# A minibinder against a Ditrysia endonuclease-reverse transcriptase

The surface covered by this 63-residue minibinder lay on an endonuclease-reverse transcriptase from Ditrysia. It combined short strands, loops and neighboring helices, with hydrophobic side chains set among many lysines and arginines.

Target sequence: MQKQTAELTNTIMDKIEEKLKPIVEENNILKLKIKNLENKVELLERDKKSNNIIIHGLHEEETSKLQLLKNVKKRILDELHIRIETVEINKIHRTGHSKKGDKPRPILISLVSGLKKREIIKNKKKLKE

Starting binder sequence: SSLEDLFEEALPDLPEIDTDDEEEIERILIEFYKRKYPGISDEGAKEMYEMFKERFTPRAIVI

Computed backbone of the complex, before any changes:
């Protein structure tokens, strides 16, 4: 009786292990897929943020975000001879803590396209030549 | 922290940065922070550079 019970227990445990093996294997595969997707999402988010430009020295005369946008577009057109359309801008705002007011806070501009950023870099280098 | 306050105070004075080369950006900013704050340690200046990266990641062009 003890011998038969031990053999039955071993047989049941073997069948359980056989059924668990494919589940554990699939779980491991899914974990790898999740990690790969997380890495891809991180890379895409970094690519988005890589299109940022900082403008400093533009006085805080704007009374609205629309006026800020107009002033920035004019500055870039005047200095770099690059026309930027509103649809090419993801985000624009002043950044940093409120200050004593001596110097204007920098402006963060997030561009939709990295091509526009590279155009800005290229034109800035040309003007220095 | 006091270092963060100095970082924020320096933002309006950022030098022009017209490159995507992260090593060059780091060198430009480290030199700028040491010049603006002559008593700052190498570690302090590097920490300000890391604050810049975190806020303007990965490489903001300054114009």
């Amino acid at each position: 009786m003890q011998k038969q019970t031990a053999e039955l227990t071993n047989t049941i445990m073997d069948k359980i292990e056989e059924k668990l093996k494919p589940i554990v294997e699939e779980n491991n595969i899914l974990k790898l897929k999740i990690k790969n997707l997380e890495n891809k999402v991180e890379l895409l988010e970094r690519d988005k943020k890589s299109n940022n430009i900082i403008i400093h020295g533009l006085h805080e005369e704007e009374t609205s975000k629309l006026q800020l946008l107009k002033n920035v577009k004019k500055r870039i057109l005047d200095e770099l001879h690059i026309r930027i359309e509103t649809v090419e801008i993801n985000k624009i705002h002043r950044t940093g803590h409120s200050k004593k007011g001596d110097k204007p806070r920098p402006i963060l501009i997030s561009l939709v396209s990295g091509l526009k950023k590279r155009e800005i870099i290229k034109n800035k280098k040309k003007l220095k030549e | 922290s006091s270092l963060e306050d100095l970082f924020e105070e320096a933002l309006p004075d950022l030098p022009e940065i017209d490159t995507d080369d992260e090593e060059e950006i780091e060198r430009i900013l480290i030199e700028f922070y040491k010049r603006k704050y002559p008593g700052i340690s190498d570690e302090g200046a590097k920490e300000m550079y890391e604050m810049f990266k975190e806020r303007f990641t990965p490489r903001a062009i300054v114009i």

All structures and effects on binding described here were a model's predictions, presumably reasonable but never measured. Each change was made to the working design, meaning the best one so far, and judged against it.

## The binder's loops, helices and strand

The first design changed D to V at position 18, in a binder loop. The starting binder could not be placed reliably on the target, so none of its residues had known partners. The predicted binding call was a loss. The variant's placement was also uncertain, leaving no contacts to explain the result.

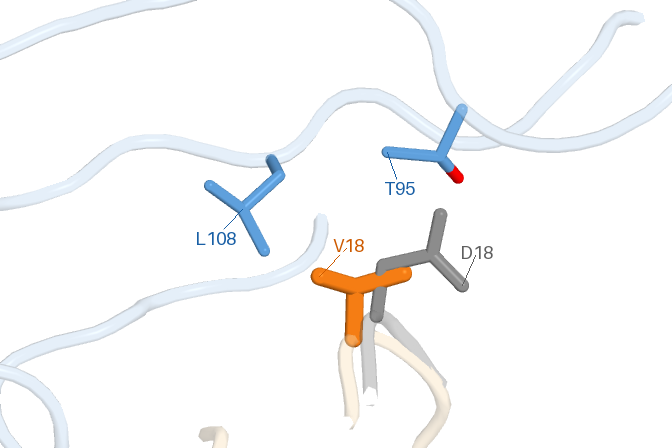
D to V at binder position 18 near target T95 and L108, with the old side chain gray, the new one orange and target residues blue. Each close-up shows one of several predicted models, with close polar atoms joined by dashes; a bond that most other predictions lack is treated as absent in the text.

Next came P to K at position 12, also in a loop. The bottom line was poorer predicted binding. Lysine had no dependable partner, and removing proline may have loosened the loop.

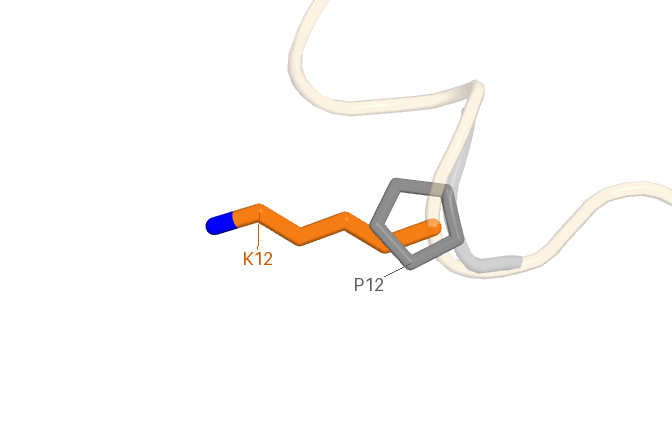
P to K at binder position 12, with no target residue close enough to draw.

In the binder's third helix, a design changed R to L at position 55. Here the call was that modelled binding went down. A charged side chain had become hydrophobic, but without a trustworthy complex the cause remained open.

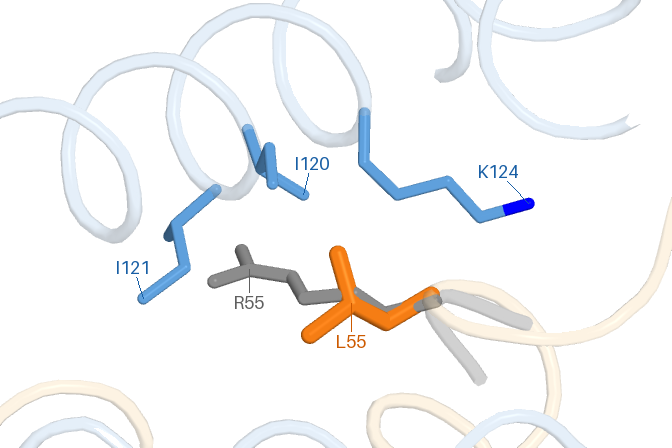
R to L at binder position 55, with target I120, I121 and K124.

The first helix received L to H at position 11. The computed guess was that this weakened binding. No contacts could be assigned, though the more polar histidine may have been a poor substitute in hydrophobic packing.

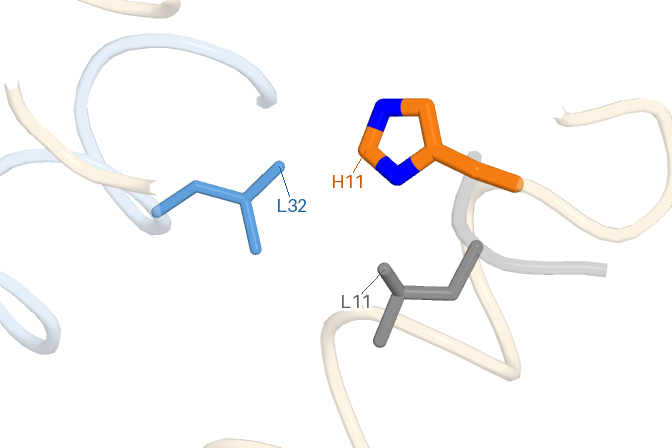
L to H at binder position 11, with target L32.

The following design changed L to Y at position 14, in the loop after that helix. With tyrosine introduced, the predicted verdict was impairment. Where the larger ring sat against the target was unresolved.

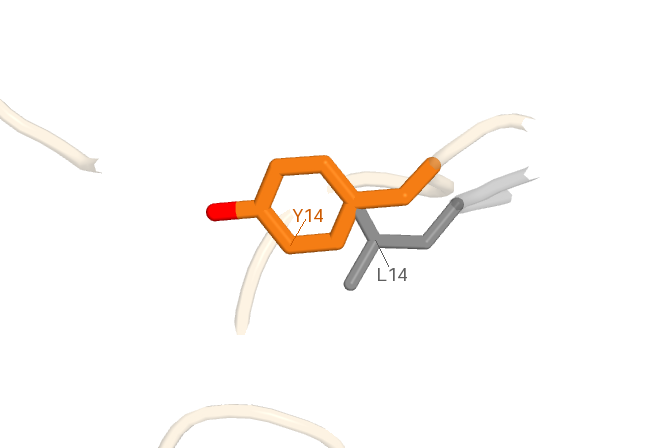
L to Y at binder position 14.

In the binder's strand, the change was I to P at position 61. The modelled binding call was a loss. Placement stayed doubtful, but proline lacks the backbone NH used in strand pairing, which offered a plausible reason.

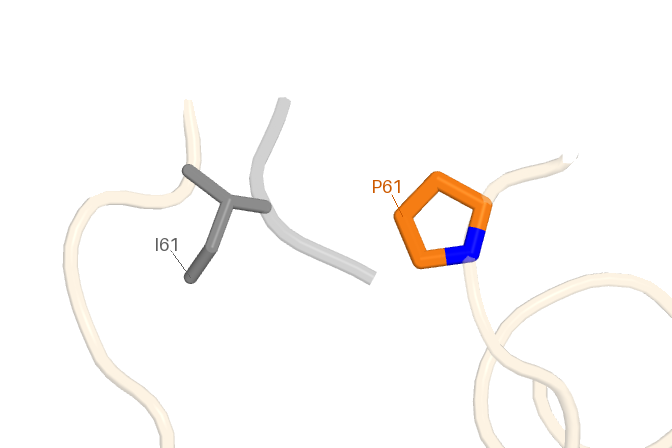
I to P at binder position 61.

Another design changed E to P at position 9, within the first helix. The bottom line was poorer computed binding. No reliable interface emerged, and proline may have disturbed the helix.

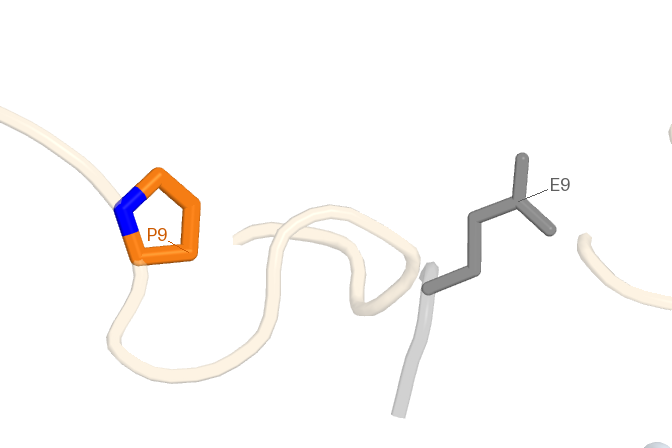
E to P at binder position 9.

Back in the strand came V to K at position 62. The call had predicted binding going down. Lysine's partners were unclear, although losing a strand-favoring, beta-branched residue could have mattered.

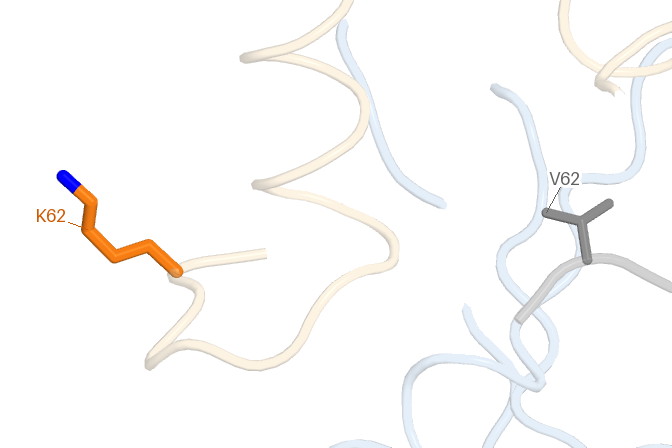
V to K at binder position 62.

The next design changed E to I at position 8, in the first helix. The model's guess was weaker binding. Its placement was too uncertain to say why, and the starting sequence remained the working design.

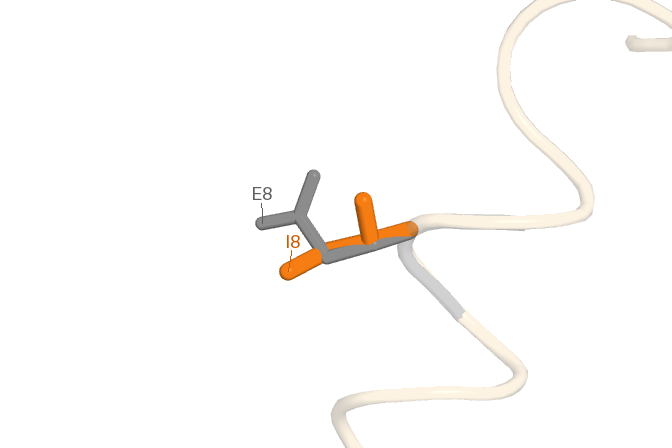
E to I at binder position 8.

## The binder's acidic loop

A design changed D to E at position 20, a loop residue with no assignable contacts. With glutamate introduced, the predicted verdict was a large improvement. The binder now took a well-defined position, with E20 resting against target K117 and I121 and forming a salt bridge to K117.

Both residues carried the same charge, so reach was the likely difference. Glutamate's extra methylene probably let the carboxylate meet the lysine while the carbon chain lay against the target helix. This became the working design.

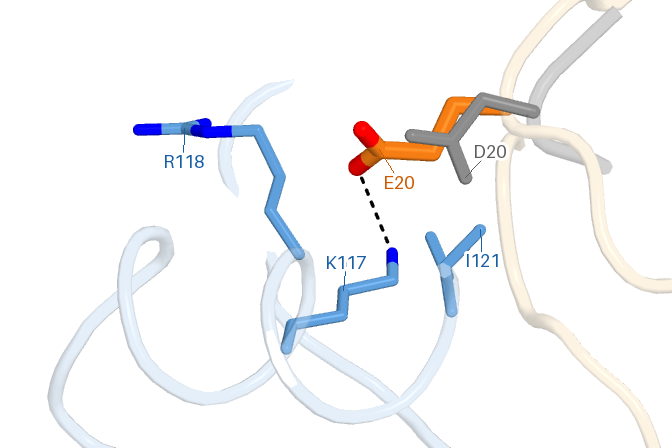
D to E at binder position 20, with target K117, R118 and I121.

On that background came D to W at position 13, where aspartate touched K103 in a target loop and formed a salt bridge with it. The bottom line was far poorer predicted binding. The binder could no longer be placed with confidence. Losing the charge pair, adding a bulky ring, or both could have been responsible, and D13 was kept.

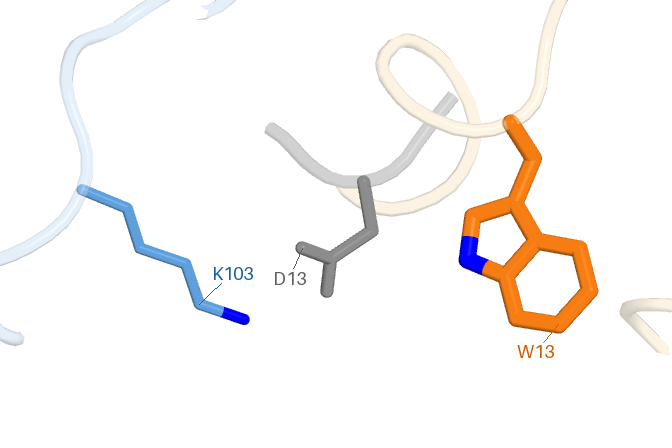
D to W at binder position 13, with target K103.

The change of D to V at position 18 was then tried with E20 present. Here D18 lay against target K125 and made a salt bridge with K128. The call was that predicted binding went up. Valine gave up the bridge and nestled against target I121, K124 and K125, probably benefiting from the nonpolar surface formed by isoleucine and the lysines' carbon chains.

The same change had hurt the starting binder, suggesting that valine helped only once E20 held the loop against this helix. V18 joined E20 in the working design.

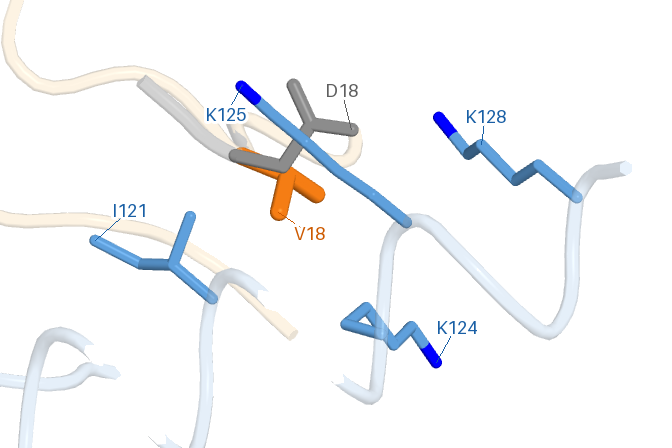
D to V at binder position 18, with target I121, K124, K125 and K128.

## Around the binder's third helix

The next design changed T to G at position 57, in the loop between the third helix and the strand. Threonine touched target S50 and hydrogen-bonded to N52. The computed guess was that glycine strengthened binding.

Glycine itself only grazed target K49, but contacts appeared elsewhere. Binder L14 met target I54, binder E22 formed a salt bridge with target R46, and the backbone of binder E54 hydrogen-bonded to target K49. A smaller, more flexible residue may have let the whole binder settle more favorably. G57 was carried forward.

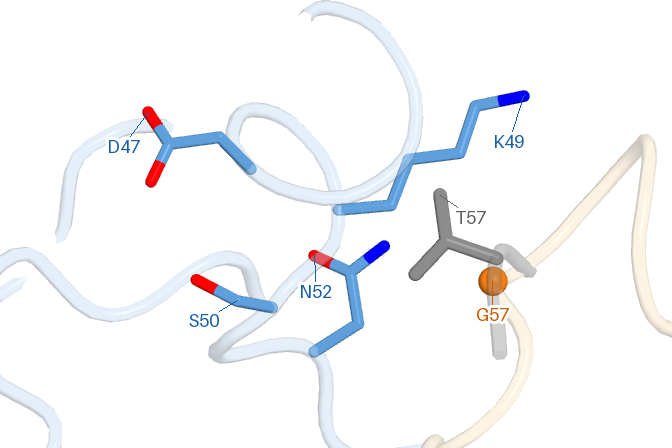
T to G at binder position 57, with target D47, K49, S50 and N52.

A charge reversal followed, E to R at position 54, the helix residue whose backbone bonded to target K49. With arginine introduced, the predicted verdict was essentially no change. That bond persisted, and binder E20 gained a salt bridge to target R118 without evident benefit. A contact made through the backbone probably explained the tolerance for either charge. The working design kept E54.

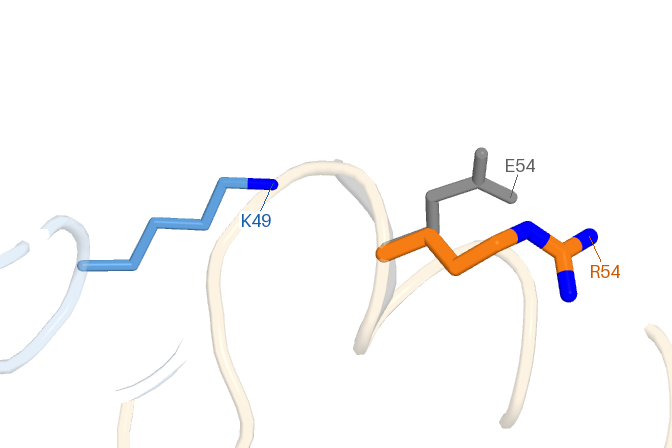
E to R at binder position 54, with target K49.

## The target's lysine-rich helix and adjacent strand

Another design changed V to R at position 18, where valine sat against target I121, K124 and K125. The predicted binding call was a loss. Arginine instead hydrogen-bonded to the backbone of target N123 and K125, while binder I63 gained contact with target I120. These additions apparently did not repay the lost nonpolar packing, and a positive charge among lysines may have been unfavorable. V18 stayed.

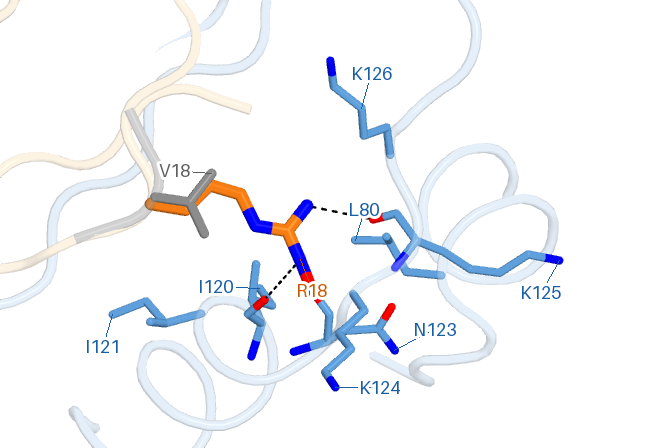
V to R at binder position 18, with target residues including I121, N123, K124 and K125.

In the strand came I to V at position 61. Isoleucine contacted target I53, K117 and I121, and its backbone paired with those of N52 and I54. The bottom line was that modelled binding stayed about the same. Valine retained the side-chain contacts and the pairing with I54, though not with N52. A smaller beta-branched hydrophobic residue seemed sufficient, but the working design kept I61.

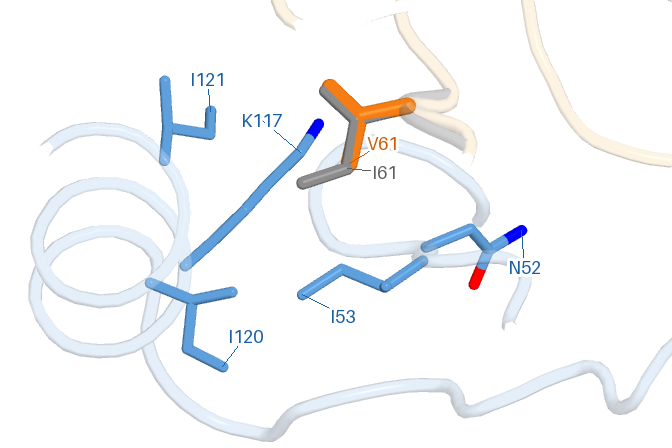
I to V at binder position 61, with target N52, I53, K117, I120 and I121.

## The whole interface

The best design combined D to V at position 18, D to E at position 20 and T to G at position 57. It had a confidently modelled interface and was predicted to bind far better than the start.

Its sequence was: SSLEDLFEEALPDLPEIVTEDEEEIERILIEFYKRKYPGISDEGAKEMYEMFKERFGPRAIVI

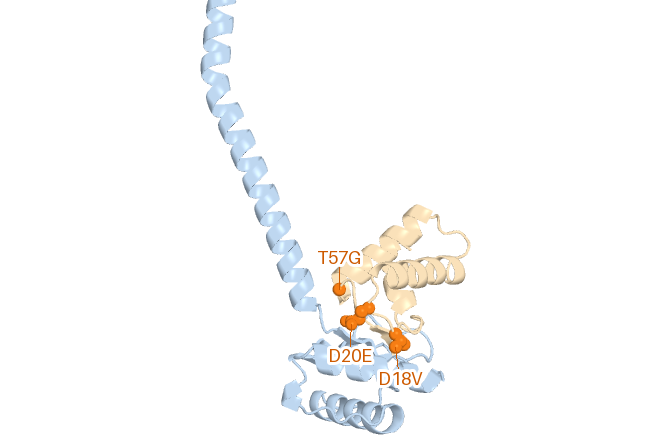
The whole complex, with the target pale blue, the binder pale orange and side chains differing from the start as orange spheres.

The predictions favored a binder that paired a strand with the target and matched nearby positive charges. Binder I61 and I63 made backbone hydrogen bonds along target N52, I54 and H56, while their hydrophobic side chains lay against the target's strand and helix. Binder L14, F52, F56 and V62 gathered around target I54, and binder L11 met target P106.

Around this core, the favored residues were glutamate at 20 to reach target K117, compact, nonpolar valine at 18 once E20 was present, aspartate at 13 opposite target K103, and glycine at 57. Binder E16 bridged to target K124 and K128, and binder E22 to target R46, though neither was varied. Position 54 tolerated either charge, and position 61 accepted isoleucine or valine.

The predictions argued against tryptophan at 13 and arginine at 18. They also disfavored proline at 9 or 61 and the changes tried at 8, 11, 12, 14, 55 and 62. Those results came from binders with uncertain placement, however, and position 18 showed that a change could fare differently in another background.